# Editing a minibinder against a Sulfurimonas CZB domain-containing protein

Target, a CZB domain-containing protein from Sulfurimonas sp. (possibly one domain of it): MATSMKVELALFKTDAYSSIFELKESYVYNDHTSCNIGKWYISEGAEYFGHTNAYKNIGEIHKKIHSSITGNLYFIKNDLAFKSENIDSIVQNFKEMEDAADNMFKQLDNIVKEF

Starting minibinder, 94 residues: MSEIKKLIEEFKEDEDVVLVVIYGLNQEIKLRKVKYKKEDSEGAAKLAMKLIELLDEKKDILIIVVPKNAKDLSEDELEKLVKKRIKKYEKKLQ

Predicted starting complex, target first:
Amino acid sequence: MATSMKVELALFKTDAYSSIFELKESYVYNDHTSCNIGKWYISEGAEYFGHTNAYKNIGEIHKKIHSSITGNLYFIKNDLAFKSENIDSIVQNFKEMEDAADNMFKQLDNIVKEF
Amino acid sequence: MSEIKKLIEEFKEDEDVVLVVIYGLNQEIKLRKVKYKKEDSEGAAKLAMKLIELLDEKKDILIIVVPKNAKDLSEDELEKLVKKRIKKYEKKLQ
């Protein structure tokens, strides 16, 4: 169950990087509640792990993962992703996503330990 | 891996494209994208190189940039190059 969500997080990250290089919109820019992790969070995640501190932390962290890269959609839609002046902003967005994802991997490990 | 071959074909067709291959480590992710942007190829390569630096210590994503001068290689040689870099990366994880 939690291992499955670690796979979904890895898939999300890969799709976020692919989106910027493909210059294509992606589900990664949708609200965090609509992705597979968001669906798990309100269903099996809540049922099995809703009492844990790790579960409570995951909600905010998952939202942060999505919000960190939202600015990339602007660059994609306006064909600005490869302009020199925007590259550092894109890298910073991914750095914030990576930091939040690292925390989420830790919480997914903790959720197994608390159960 | 058939997606890598398709991306290489797209790379070879366009003179000003930078091939960027993104590989996830959960063994089920093999996504790879050729970027064709005549005016954007230098910017795309620069972005990819900075993201490679960001991801240097990460174990779940590999980004490969194939330089423009690699277009002298055949499609089979390019596929072998990309696969070799992926295998080298996978060995480091063992």
């Amino acid at each position: 169950m939690a291992t499955s969500m670690k796979v979904e997080l890895a898939l999300f990250k890969t799709d976020a990087y692919s989106s910027i290089f493909e210059l294509k919109e992606s589900y990664v820019y949708n609200d965090h509640t609509s992705c597979n992790i968001g669906k798990w969070y309100i269903s099996e995640g809540a049922e099995y792990f809703g009492h844990t501190n790790a579960y409570k932390n995951i909600g905010e962290i998952h939202k942060k993962i999505h919000s960190s890269i939202t600015g990339n959609l602007y660059f994609i839609k306006n064909d600005l992703a490869f302009k020199s002046e925007n590259i550092d902003s894109i890298v910073q967005n991914f750095k914030e996503m990576e930091d939040a994802a690292d925390n989420m991997f830790k919480q997914l490990d903790n959720i197994v330990k608390e159960f | 891996m058939s997606e890598i071959k398709k991306l290489i074909e797209e790379f070879k067709e366009d003179e000003d494209v930078v091939l960027v291959v993104i590989y996830g480590l959960n063994q089920e992710i093999k996504l790879r994208k050729v970027k064709y942007k005549k005016e954007d190829s230098e910017g795309a390569a620069k972005l990819a190189m900075k993201l490679i630096e960001l991801l240097d210590e990460k174990k779940d994503i590999l980004i490969i940039v194939v330089p423009k001068n690699a277009k002298d290689l055949s499609e089979d040689e390019l596929e072998k190059l990309v696969k070799k870099r992926i295998k080298k990366y996978e060995k480091k994880l063992q």

The site is mostly helical. Target Tyr17, Phe21, Phe82, Ile87, Val91 and Phe94 form a hydrophobic surface, bordered by charged Lys13, Asp79, Asp88, Glu98 and Asp102. The binder covers it with its second helix, first and third strands, and nearby loops.

All structures and binding outcomes here are computed, not measured. Each variant is compared with the baseline, the best design so far.

## Variant 1: V20F and G43V

Variant V20F/G43V behaves as a binder predicted to match the baseline. In binder strand 1, Phe20 rests against target Phe21 as valine did. In helix 2, Val43 reaches target Phe82, Lys83 and Ile87, but binder Leu47 loses Phe82, so the changes may offset each other. Neither edit is kept.

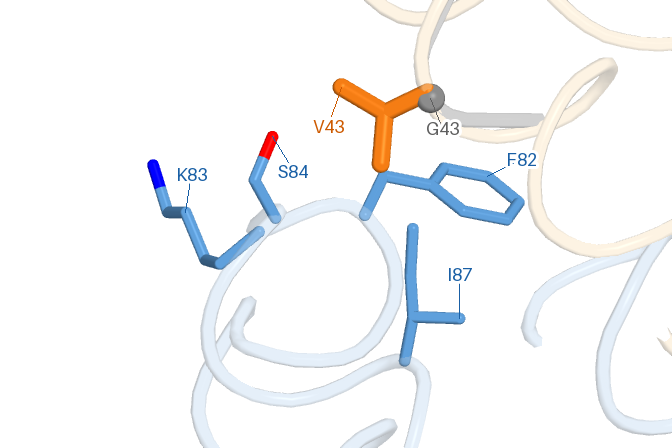
G43V, with the old residue in gray, the new side chain in orange, and target Phe82, Lys83, Ser84 and Ile87 in blue. Dashes in these pictures mark polar contacts in a single prediction; only those that persist from model to model count as bonds in the text.

## Variant 2: I61V

The predicted outcome of I61V is no real change in binding. The shorter strand 3 side chain still meets target Lys13 and Tyr17. Binder Ile63 also picks up Tyr17, perhaps compensating for the missing methyl group. Ile61 stays.

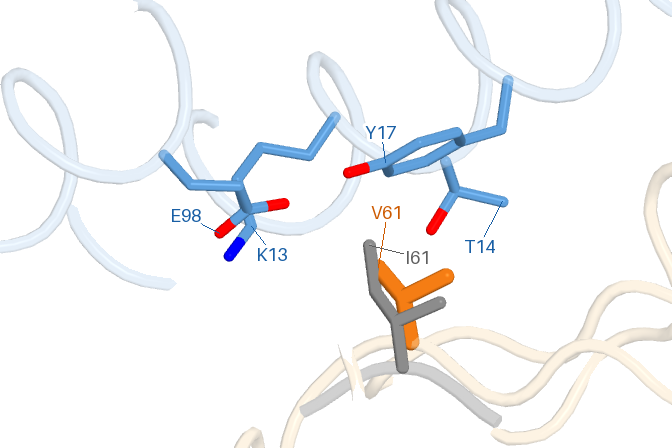
I61V beside target Lys13, Thr14, Tyr17 and Glu98.

## Variant 3: L47K and L51Y

When L47K and L51Y are introduced, the modeled complex is far weaker. The two helix 2 leucines together covered target Tyr17, Phe21, Phe82, Ile87, Ile90, Val91 and Phe94. The variant cannot be placed reliably, so its contacts are unknown. Burying a charge and a bulky polar ring is plausibly costly, though neither edit is isolated. Both are dropped.

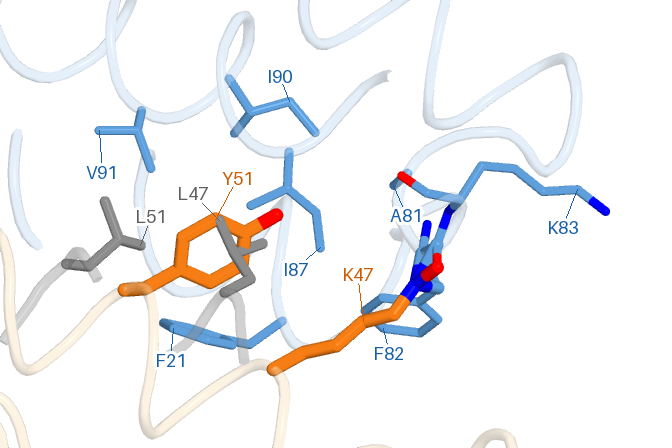
L47K and L51Y with target Phe21, Ala81, Phe82, Lys83, Ile87, Ile90 and Val91.

## Variant 4: N26Y and R32N

Here's what N26Y and R32N do to this binder: they leave predicted affinity about the same. Binder loop residue Tyr26 settles against target Val7 and Ala10. In strand 2, where arginine had no lasting partner, Asn32 hydrogen-bonds to target Ser18 and touches Glu22. The added contacts bring no evident benefit, and the baseline stands.

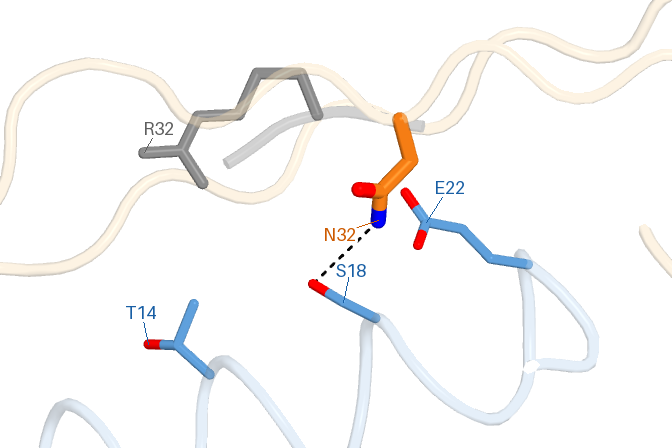
R32N near target Thr14, Ser18 and Glu22.

## Variant 5: A44R and D60N

Variant A44R/D60N is predicted to be a compromised binder. Arg44 in binder helix 2 keeps alanine's contact with target Phe82. Loop residue Asn60 gives up aspartate's salt bridge to target Lys13, and binder Lys58 loses its bridge to target Glu98. These losses may outweigh a new bridge from binder Lys37 to target Asp79, though arginine's bulk could also matter. Neither edit is kept.

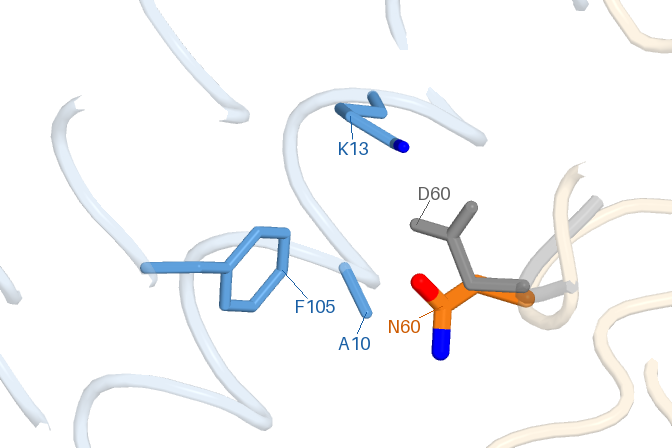
D60N with target Ala10, Lys13 and Phe105.

## Variant 6: R32V and D40E

The outcome of R32V with D40E is a predicted gain in binding. Binder Val32 lies against target Ser18, Phe21 and Glu22, which arginine never engaged steadily. Loop residue Glu40, like aspartate, touches target Phe82 and sits near the like-charged Asp79. Binder Lys30 and Val34 gain target Ser18 and Phe82 respectively, and binder Lys37 pairs with target Asp79.

Valine suits a strand and may seat this edge better, but the edits' effects cannot be separated. Both enter the baseline.

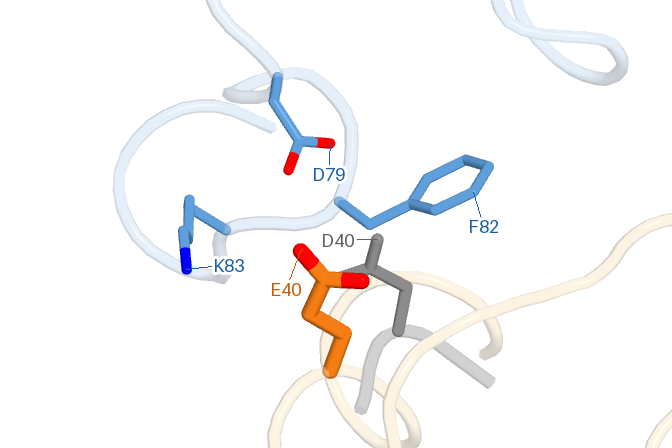
D40E beside target Asp79, Phe82 and Lys83.

## Variant 7: K50M

When K50M is introduced, the complex is predicted to be about as tight. Methionine in binder helix 2 keeps the contact with target Val91 but forfeits the salt bridge to Asp88, suggesting that this charge pair adds little overall. Lys50 stays.

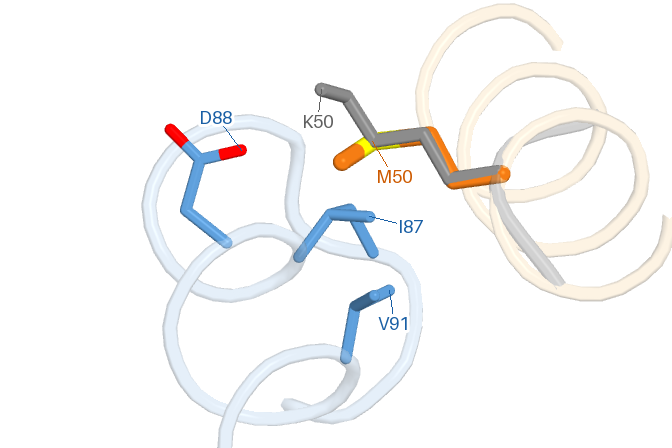
K50M with target Ile87, Asp88 and Val91.

## Variant 8: K46R and I61E

Together, K46R and I61E lower predicted affinity. Arg46 in binder helix 2 touches target Ile87 as lysine did, whereas Glu61 loses isoleucine's hold on target Lys13 and Tyr17. The bridge from binder Lys37 to target Asp79 also goes. A carboxylate probably suits the nonpolar packing at position 61 poorly, although it is not tested alone. Both edits are dropped.

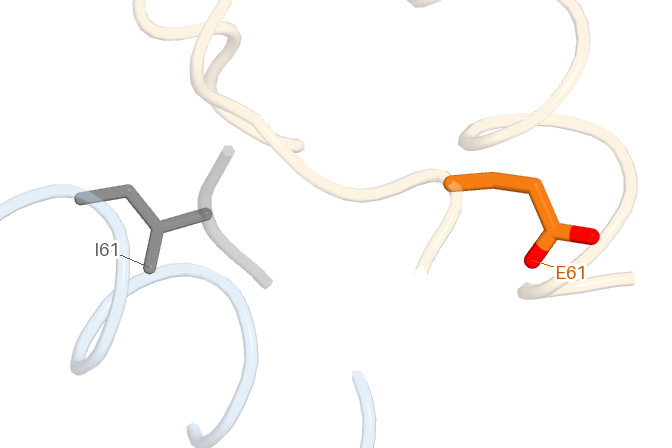
I61E, with the old binder overlaid on the new pose and no target residue near enough to draw.

## Variant 9: L51M

Variant L51M is computed to bind much like the baseline. Binder Met51 retains target Tyr17, Phe21 and Phe94 while losing Val91. A flexible hydrophobic side chain appears adequate among these rings, but Leu51 stays.

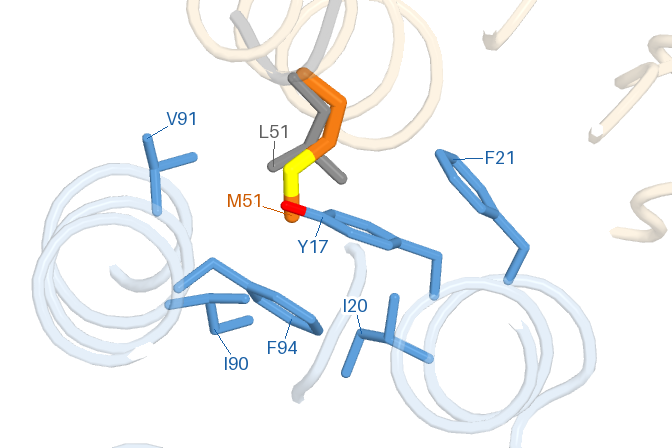
L51M among target Tyr17, Ile20, Phe21, Ile90, Val91 and Phe94.

## Variant 10: L25F and A48L

The expected outcome of L25F with A48L is essentially unchanged binding. Binder loop position 25 still touches target Ala10, and helix 2 position 48 still touches target Phe21. That ring gains binder Ile63 and loses Val32, so the extra bulk seems mainly to redistribute packing. Neither edit is kept.

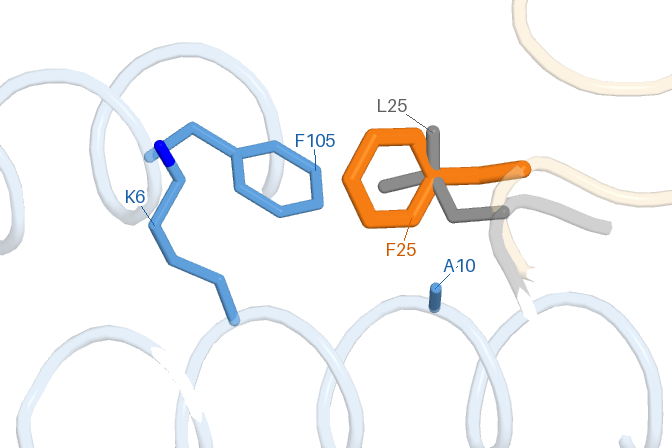
L25F near target Lys6, Ala10 and Phe105.

## Variant 11: K37L

When K37L is introduced, the predicted complex is weaker. The binder's loop lysine formed a salt bridge with target Asp79, while leucine finds no stable partner. Binder Val32, Val34 and Tyr36 also shed contacts, suggesting that the bridge helps anchor this whole stretch. Lys37 stays.

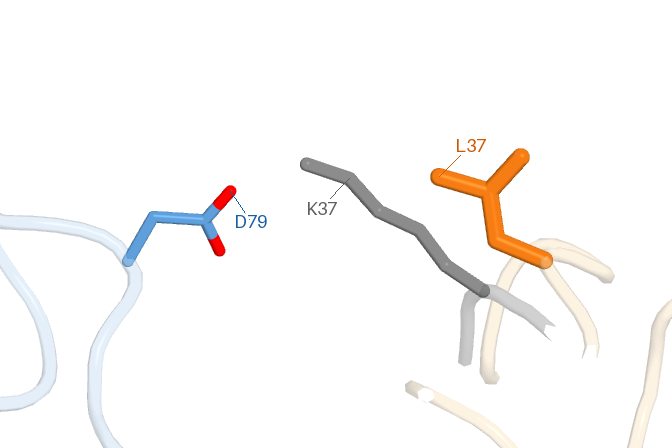
K37L with target Asp79.

## Variant 12: Y36P

Here's what Y36P does to this binder: it raises predicted affinity. Proline meets target Phe82 as tyrosine did, while target Phe21 trades binder Leu47 for Ile63. The contacts do not clearly explain the gain; proline may stiffen the binder's loop in a favorable shape. Y36P joins the baseline.

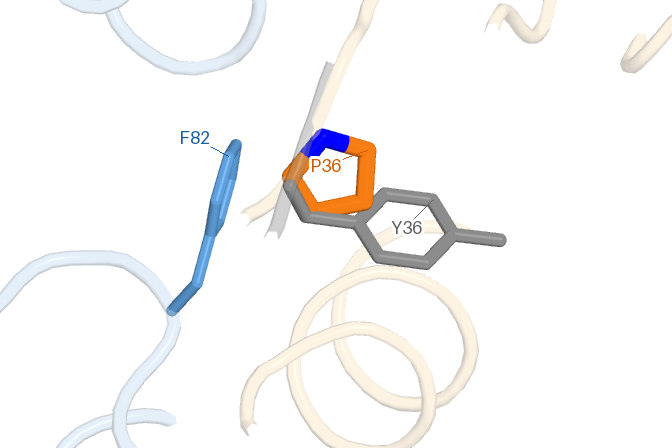
Y36P beside target Phe82.

## Variant 13: I61V

On the current baseline, I61V gives a binder predicted to be weaker. Valine retains target Lys13, Thr14 and Tyr17, though binder Leu55 loses target Glu98. The same edit was neutral earlier, so the intervening edits may have made the fit less tolerant of a smaller side chain. Ile61 stays.

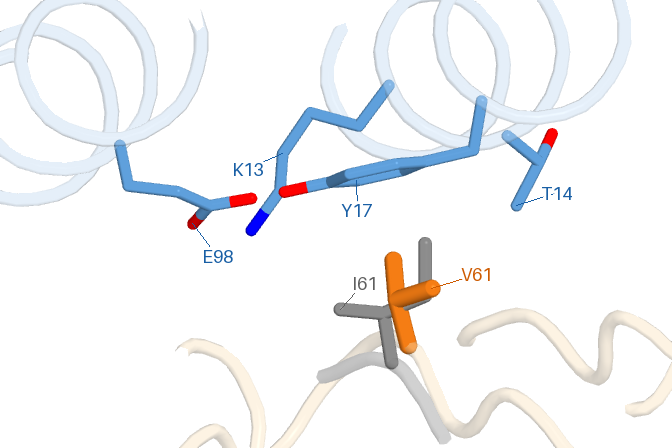
I61V with target Lys13, Thr14, Tyr17 and Glu98.

## Variant 14: I61N

The outcome of I61N is a large predicted loss of binding. Binder Asn61 hydrogen-bonds to target Lys13 but abandons the packing against Lys13, Thr14 and Tyr17. Binder Lys58 also loses its bridge to target Glu98. The polar bond apparently cannot replace nonpolar coverage here, and the edit is dropped.

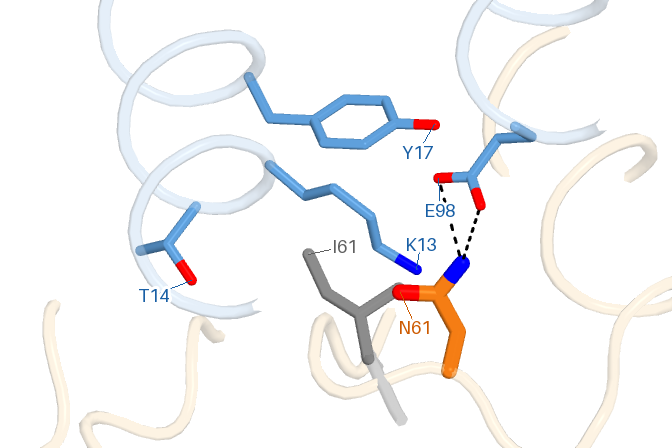
I61N near target Lys13, Thr14, Tyr17 and Glu98.

## Variant 15: P36F and I63F

With P36F and I63F introduced, the modeled complex is much weaker. Binder Phe36 still meets target Phe82, and Phe63 in strand 3 still meets target Tyr17 and Phe21. However, binder Val20 and Leu51 lose target Phe21 and Val91 respectively. Crowding by the rings or loss of proline's rigidity could be responsible. Neither edit is kept.

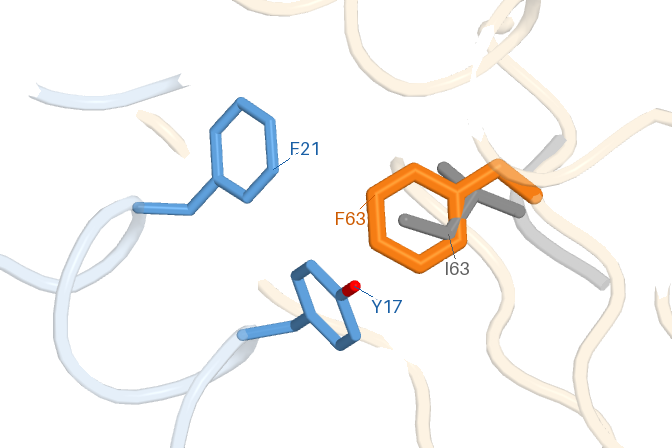
I63F beside target Tyr17 and Phe21.

## Variant 16: G24N

G24N raises this binder's predicted affinity by a large margin. Glycine in strand 1 only grazed target Thr14, whereas asparagine hydrogen-bonds to it. Binder Leu25, Glu40 and Leu54 gain contacts with target Val7, Lys83 and Glu98 respectively. The amide plausibly supplies a missing polar partner and steadies the wider interface. G24N enters the baseline.

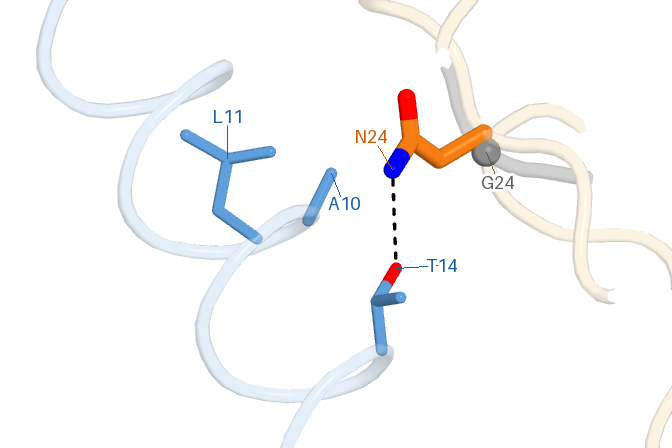
G24N with target Ala10, Leu11 and Thr14.

## Variant 17: N24A

Variant N24A is predicted to be a severely compromised binder. Alanine's methyl group cannot hydrogen-bond to target Thr14, and neighboring binder Leu25 loses target Val7 and Ala10. This suggests that the earlier gain depends on asparagine's side chain, beyond simply replacing glycine. Asn24 stays.

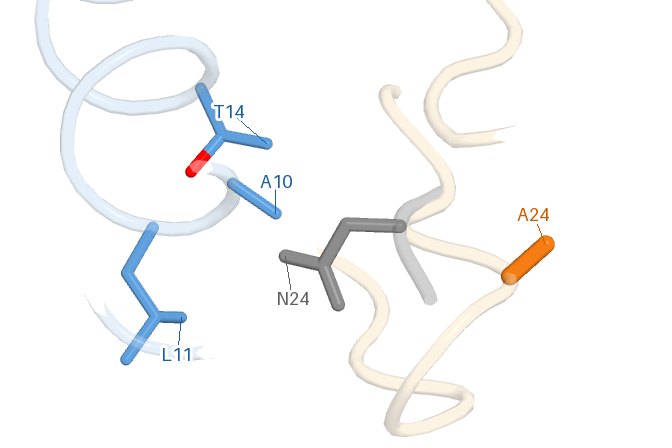
N24A with target Ala10, Leu11 and Thr14.

## Final design: G24N, R32V, Y36P and D40E

The best design overall is predicted to bind far better than the start, and its interface is modeled with confidence.

Final sequence: MSEIKKLIEEFKEDEDVVLVVIYNLNQEIKLVKVKPKKEESEGAAKLAMKLIELLDEKKDILIIVVPKNAKDLSEDELEKLVKKRIKKYEKKLQ

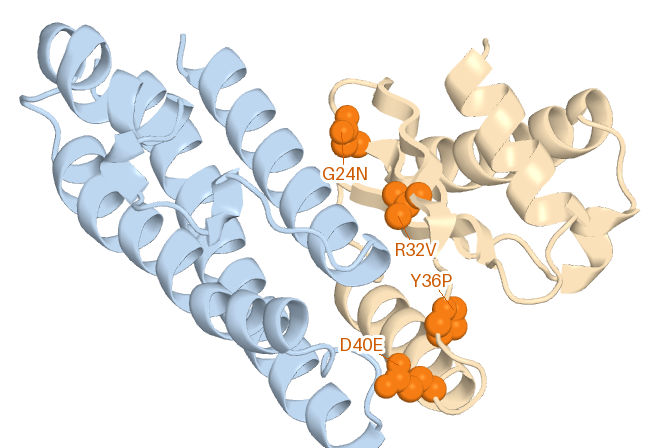
The whole final complex, with the target in pale blue, the binder in pale orange, and side chains that differ from the start as orange spheres.

## What this target wants from a binder

The predictions favor a hydrophobic center over target Tyr17, Phe21, Phe82 and Phe94. The binder supplies it with Leu47, leucine or methionine at 51, Ile63, and isoleucine at 61, where valine is tolerated only in the starting context.

Around that center, they favor specific polar partners: binder Asn24 for target Thr14, and binder Lys37 for target Asp79. Binder Asp60, facing target Lys13, may also be worth preserving, while the bridge from binder Lys50 appears dispensable. Proline is favored at binder position 36, and Val32 with Glu40 is favored as a pair.

The predictions argue against polar or charged replacements in the center, and against removing the polar groups at binder positions 24 and 37. Phenylalanines at 36 and 63 together are strongly disfavored, and the variants with extra bulk at 20, 25, 26, 43 or 48 bring no predicted gain.